Client: The target is Coatomer beta subunit C-terminal domain-containing protein: MIQFIILNLQLLSGFSDPVYAEAYVNVNQYDIVLDVLVVNQSSDTLQNLSLELSTVGDLKLVDKPTPLTLAPHDFTNIKATVKVTSTENGIIFSTIAYDVRGSTSDRLCVYLQDIRIDIMVS

The starting nanobody, numbered sequentially along its chain, is: QVQLQESGGGLVQAGGSLRLSCAASGTSFIVILMGWYRQAPGKEREFVATIWRDGTPKYADSVKGRFTISRDNAKNTVYLQMNSLKPEDTAVYYCAVAVVGYGYSSYWGQGTQVTVSS

Predicted structure:
Amino acid sequence: MIQFIILNLQLLSGFSDPVYAEAYVNVNQYDIVLDVLVVNQSSDTLQNLSLELSTVGDLKLVDKPTPLTLAPHDFTNIKATVKVTSTENGIIFSTIAYDVRGSTSDRLCVYLQDIRIDIMVS
Amino acid sequence: QVQLQESGGGLVQAGGSLRLSCAASGTSFIVILMGWYRQAPGKEREFVATIWRDGTPKYADSVKGRFTISRDNAKNTVYLQMNSLKPEDTAVYYCAVAVVGYGYSSYWGQGTQVTVSS
Repeated sequence: MIQFIILNLQLLSGFSDPVYAEAYVNVNQYDIVLDVLVVNQSSDTLQNLSLELSTVGDLKLVDKPTPLTLAPHDFTNIKATVKVTSTENGIIFSTIAYDVRGSTSDRLCVYLQDIRIDIMVS
Repeated sequence: QVQLQESGGGLVQAGGSLRLSCAASGTSFIVILMGWYRQAPGKEREFVATIWRDGTPKYADSVKGRFTISRDNAKNTVYLQMNSLKPEDTAVYYCAVAVVGYGYSSYWGQGTQVTVSS
């Protein structure tokens, strides 16, 4: 099978946000693989940092990314796979949720720009 | 896939200057973020400065006004100009990069020693 790889860099949050994110989106016939660069732009240690995904359309999340701890100004990438179940277009919504080490505050979120997928042409 | 070459460290008197360089080499890739981190003996690694692909810099409070980060995108090289050095700046300085080619990857240099004598 010939795998088609569509190279799409998408900025998901801005340089002034406490968590910067951008995504490298690979679409093939059966899967969408998200590779999300995450940068802790704050002076705080972020705990239980998770990439939380939801989908609309004929898309199904295969793996939930494992939460992690991200030190001040550190960076990592998080991969997730979304199954393509038909030829209809879809949308992936994402947030990054985390706790600040040493804080009793509620869990915080950075809402990321949605990812729109054209499955029929990919 | 990407190799980092750090240079420019050494021994310098307090008040002096050093310029660190880190060149990223390998197959085709785009450098999204480059930065410098440092680790003194018995301490955790700490952030020094980062610079984004668009040239936007970020600095630790402890180095603002004394250090300047810059990059040459054509050479995939990041520089750290360190002025007004203090003994507290003594550490191993690590270059780190986040790149995109086929997906994201991050790479760390082996480190270069900076020693500031009083």

Consultant: All structures and binding effects discussed here are computed, not measured.

Client: What does A98T do in CDR3, where Ala98 packs against the target's Leu37 and Phe75?

Consultant: The variant is predicted to bind more weakly, and no reliable pose emerges. A branched, polar side chain may fit this hydrophobic spot poorly.

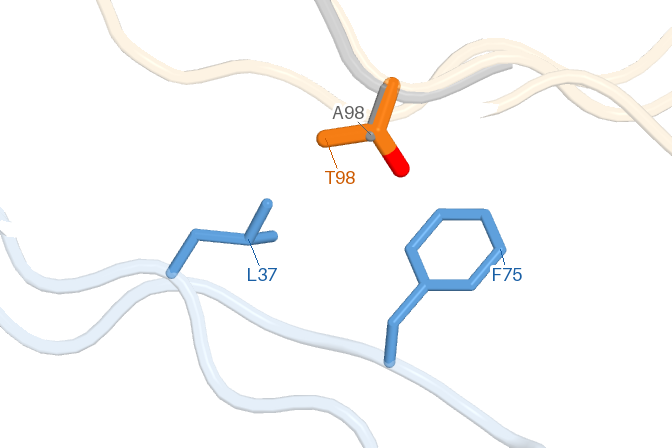
A98T, laid onto the reference pose, with target Leu37 and Phe75 (old side chain gray, new orange, target residues blue). These views use one predicted model apiece and draw its polar contacts as dashes; the text goes by what most predictions agree on, which may be fewer bonds.

Client: And V100L? Val100, in CDR3, rests on the target's Tyr24.

Consultant: This is predicted to bind more tightly and becomes the reference. Leucine keeps the contact, and its longer reach may cover the ring better.

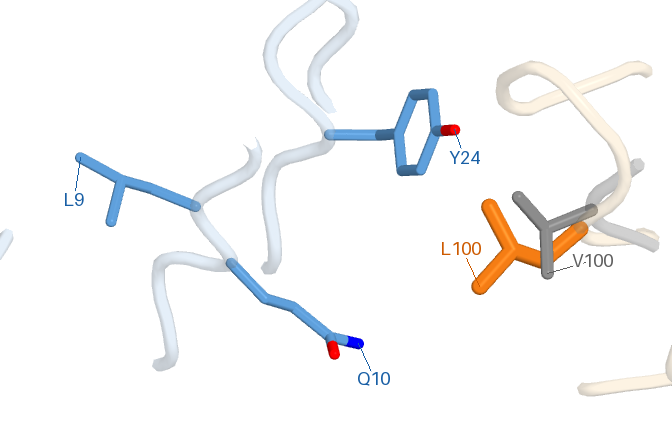
V100L with target Leu9, Gln10 and Tyr24.

Client: Ser105 in CDR3 grazes the target's Asn77. What about S105G?

Consultant: The swap is predicted to be highly damaging, leaving no dependable pose. Glycine may make the loop too flexible.

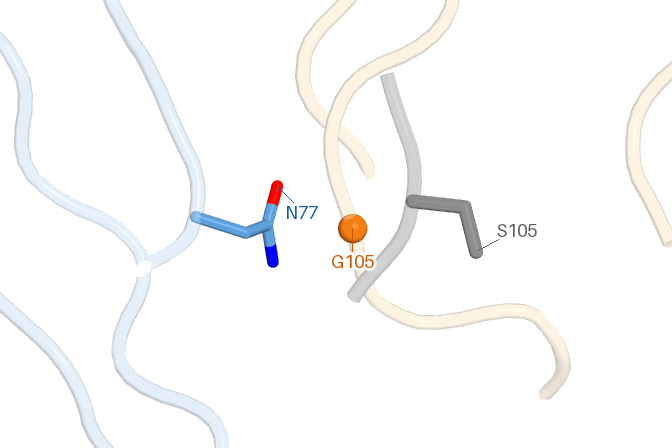
S105G with target Asn77.

Client: How does K58Y fare in CDR2, where Lys58 just reaches the target's Gln41?

Consultant: It is predicted to be neutral, so Lys58 stays. Tyrosine finds no stable contact, and binder Ile32 loses its packing on target Leu37, apparently at little cost.

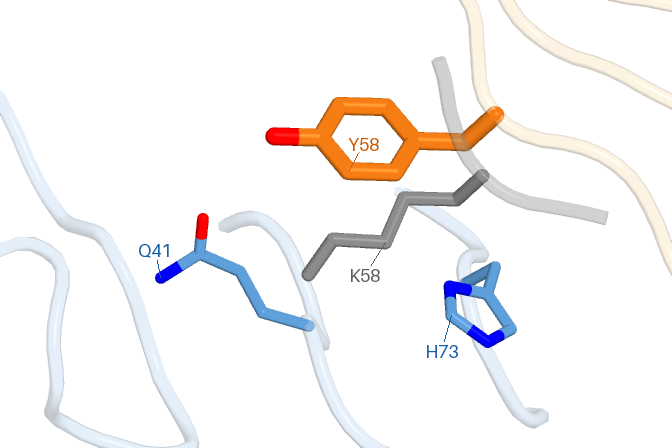
K58Y with target Gln41 and His73.

Client: Tyr102 in CDR3 brushes the target's Tyr24 and Asn26. What happens with Y102T?

Consultant: The change is predicted to be beneficial and joins the reference. Threonine brushes the same two residues, so the contacts don't explain the gain.

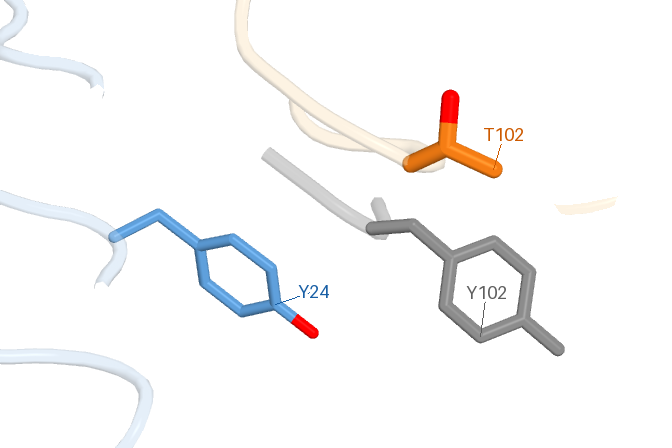
Y102T with target Tyr24.

Client: What about I30P in CDR1, where Ile30 has no lasting target contact?

Consultant: That design is predicted to bind more weakly. Proline makes no lasting contact either, but may constrain the loop unfavorably.

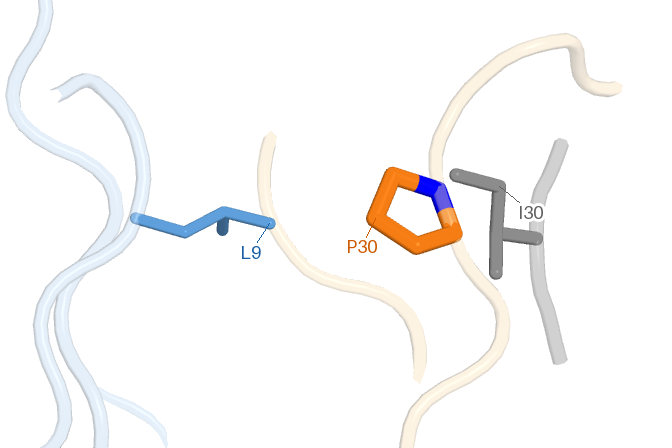
I30P with target Leu9.

Client: And S105G on the current reference, where Ser105 has no stable contact?

Consultant: It is predicted to bind much more weakly. Glycine skims target Asn77, while neighboring binder Tyr104 loses its hydrogen bond to target Glu22 and its packing on Glu22 and Ala23. Binder Tyr37 and Leu100 gain contacts, but both glycine trials suggest that position 105 supports the loop's shape.

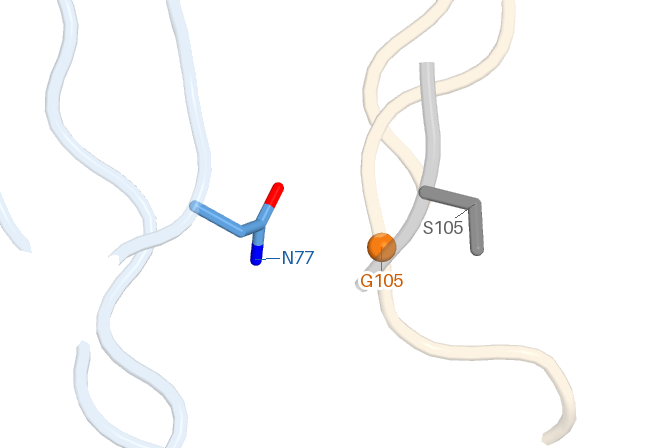
S105G with target Asn77.

Client: Thr102 lightly touches the target's Tyr24 and Asn26. What does T102P do?

Consultant: This swap is predicted to be deleterious. Proline gains a backbone hydrogen bond to Asn26, and binder Tyr37 packs on target Phe75. Those gains don't explain the decline; proline may strain the loop.

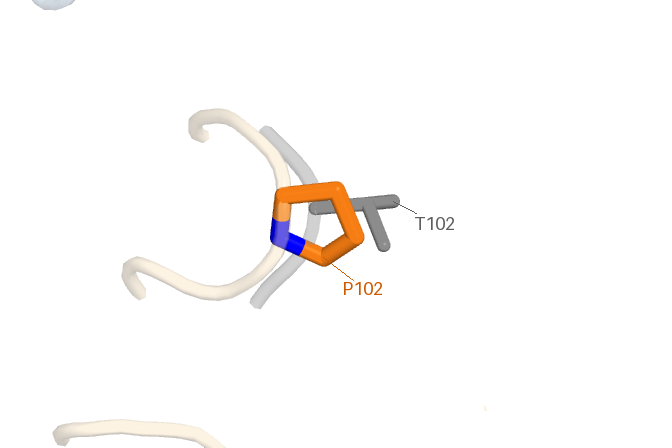
T102P, with no target residue near enough to draw.

Client: Ala96, at the base of CDR3, sits against the target's Phe75. What about A96W?

Consultant: It is predicted to be severely damaging, and the complex has no convincing pose. There is probably too little room for tryptophan.

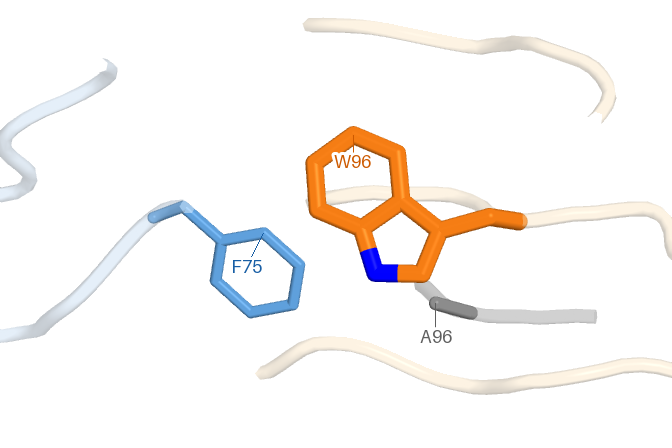
A96W with target Phe75.

Client: How about W52M? Trp52 in CDR2 packs on the target's Phe15, Tyr20 and Val39.

Consultant: The variant is predicted to bind more tightly and becomes the reference. Methionine keeps all three partners and adds Gln41. The pose shifts, bringing binder Ile30 onto target Leu9 and Tyr24, and binder Ile32 onto target Tyr20. Binder Ala96 leaves target Phe75, and binder Tyr104 leaves target Glu22. A slimmer, flexible side chain may let CDR1 settle against the target.

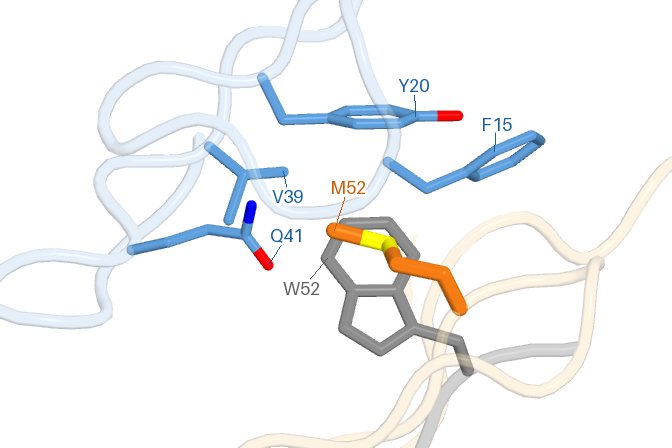
W52M with target Phe15, Tyr20, Val39 and Gln41.

Client: What does S106P do in CDR3, where Ser106 lies against the target's Phe75?

Consultant: It is predicted to be tolerated, with no gain, so Ser106 stays. Proline keeps the contact, suggesting the hydroxyl is dispensable. Changes elsewhere seem to cancel out: binder Phe29 replaces Ile30 on target Tyr24, for example.

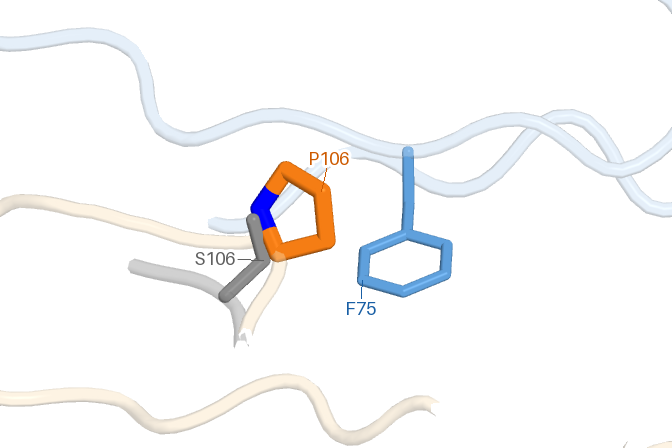
S106P with target Phe75.

Client: Ser105 now packs on the target's Asn77. And S105T?

Consultant: This is predicted to bind about as tightly, leaving the reference unchanged. Threonine touches target Thr76 as well as Asn77, and probably supports the loop much as serine does.

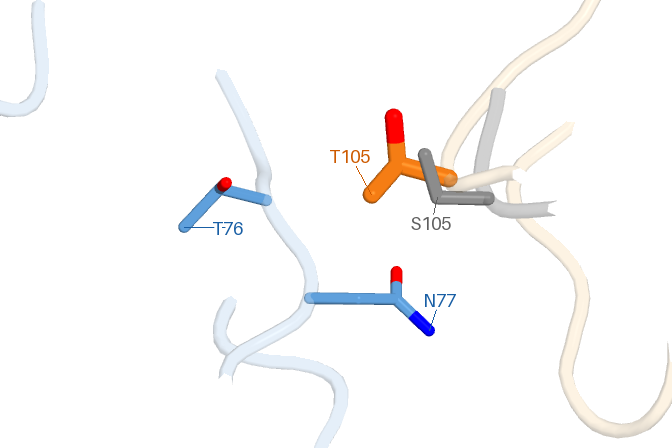
S105T with target Thr76 and Asn77.

Client: Met52 contacts the target's Phe15, Tyr20, Val39 and Gln41. What about M52Y?

Consultant: The swap is predicted to be deleterious. Tyrosine keeps Phe15 and Tyr20 and hydrogen-bonds to Gln41, but loses Val39. Binder Arg53 also leaves target Phe15, and binder Lys58 leaves target Ser16. A rigid ring seems to fit less well than methionine.

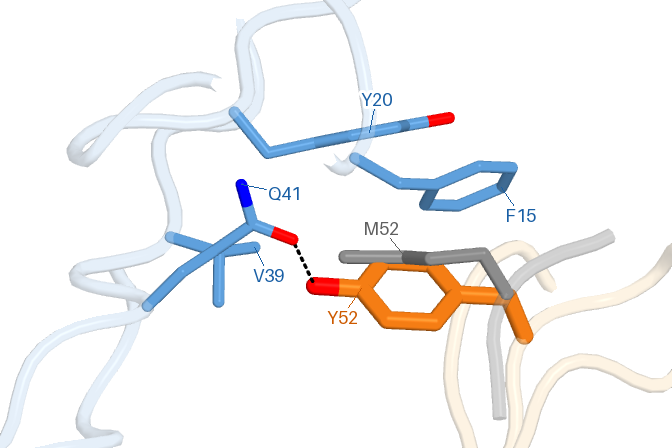
M52Y with target Phe15, Tyr20, Val39 and Gln41.

Client: And M52E, replacing the same methionine with the same four partners?

Consultant: That variant is predicted to bind far more weakly. Glutamate only grazes Gln41, and the pose shifts, undoing the CDR1 contacts that came with methionine. This largely hydrophobic patch probably disfavors a charge.

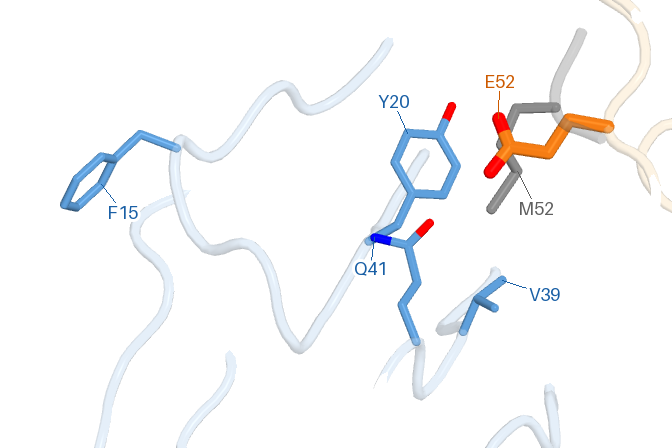
M52E with target Phe15, Tyr20, Val39 and Gln41.

Client: Gly103 in CDR3 skims the target's Lys79. What does G103F do?

Consultant: It is predicted to be damaging. Phenylalanine packs on Lys79, but binder Ile30, Ile32 and Met52 lose target Leu9, Tyr20 and Val39, respectively. The added bulk may pull the binder away from that patch.

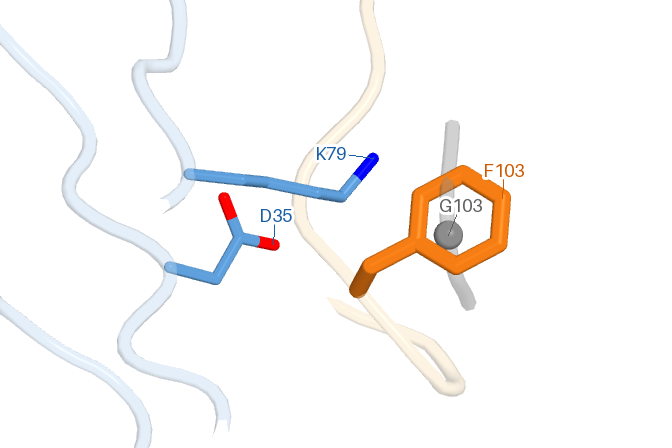
G103F with target Asp35 and Lys79.

Client: What about G101W in CDR3, where Gly101 just reaches the target's Tyr24?

Consultant: This design is predicted to bind more weakly. Tryptophan still only grazes Tyr24. Binder Tyr104 gains contacts, but Ile30 loses target Leu9 and Tyr24, and Ile32 loses target Tyr20, probably a poor trade.

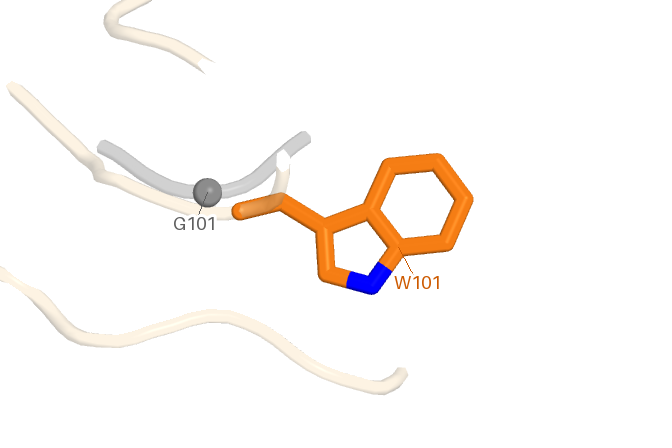
G101W, with the old binder laid onto the new pose and no target residue near enough to draw.

Client: Leu33 in CDR1 packs on the target's Val39 and Phe75. How does L33Q fare?

Consultant: It is predicted to be strongly deleterious, with no trustworthy pose. A polar amide probably suits these two hydrophobic partners poorly.

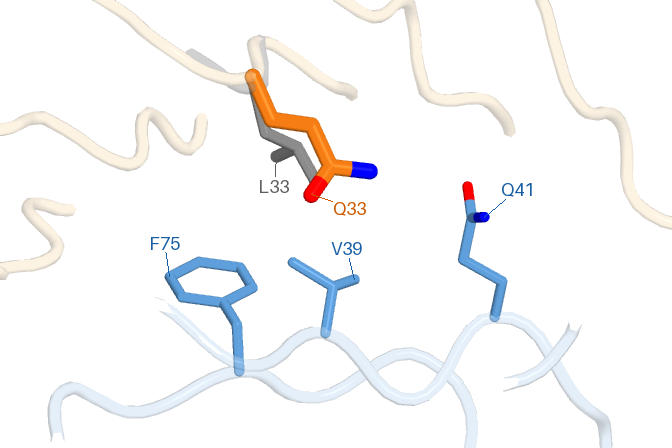
L33Q, laid onto the reference pose, with target Val39, Gln41 and Phe75.

Client: Which design is best overall?

Consultant: The one carrying V100L, Y102T and W52M. It is predicted to bind much more tightly than the start, with moderate confidence in its modelled interface. Its sequence is: QVQLQESGGGLVQAGGSLRLSCAASGTSFIVILMGWYRQAPGKEREFVATIMRDGTPKYADSVKGRFTISRDNAKNTVYLQMNSLKPEDTAVYYCAVAVLGTGYSSYWGQGTQVTVSS

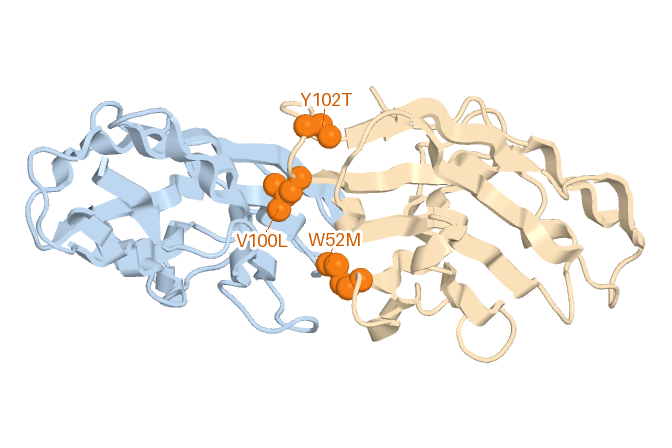
The final complex, with the target pale blue, the binder pale orange and the changed side chains as orange spheres.

Client: So what does this target want from a binder?

Consultant: The predictions favor nonpolar packing across its strands. On the binder, that means leucine at 33 against target Val39 and Phe75, alanine at 98 against Leu37 and Phe75, and leucine at 100 near Tyr24 and Leu37. Position 52 favors flexible methionine against target Phe15, Tyr20, Val39 and Gln41, with binder Ile30 and Ile32 covering target Leu9.

Polar contacts also appear, though their value isn't isolated: binder Arg53 forms a salt bridge with target Glu22, while binder Tyr37 and Lys58 hydrogen-bond to the backbones of target His73 and Ser16.

In CDR3, the predictions favor threonine at 102 and serine or threonine at 105. They disfavor bulky aromatics at 96, 101 and 103, proline at 30 and 102, glycine at 105, rings or a negative charge at 52, and the polar replacements tried at 33 and 98.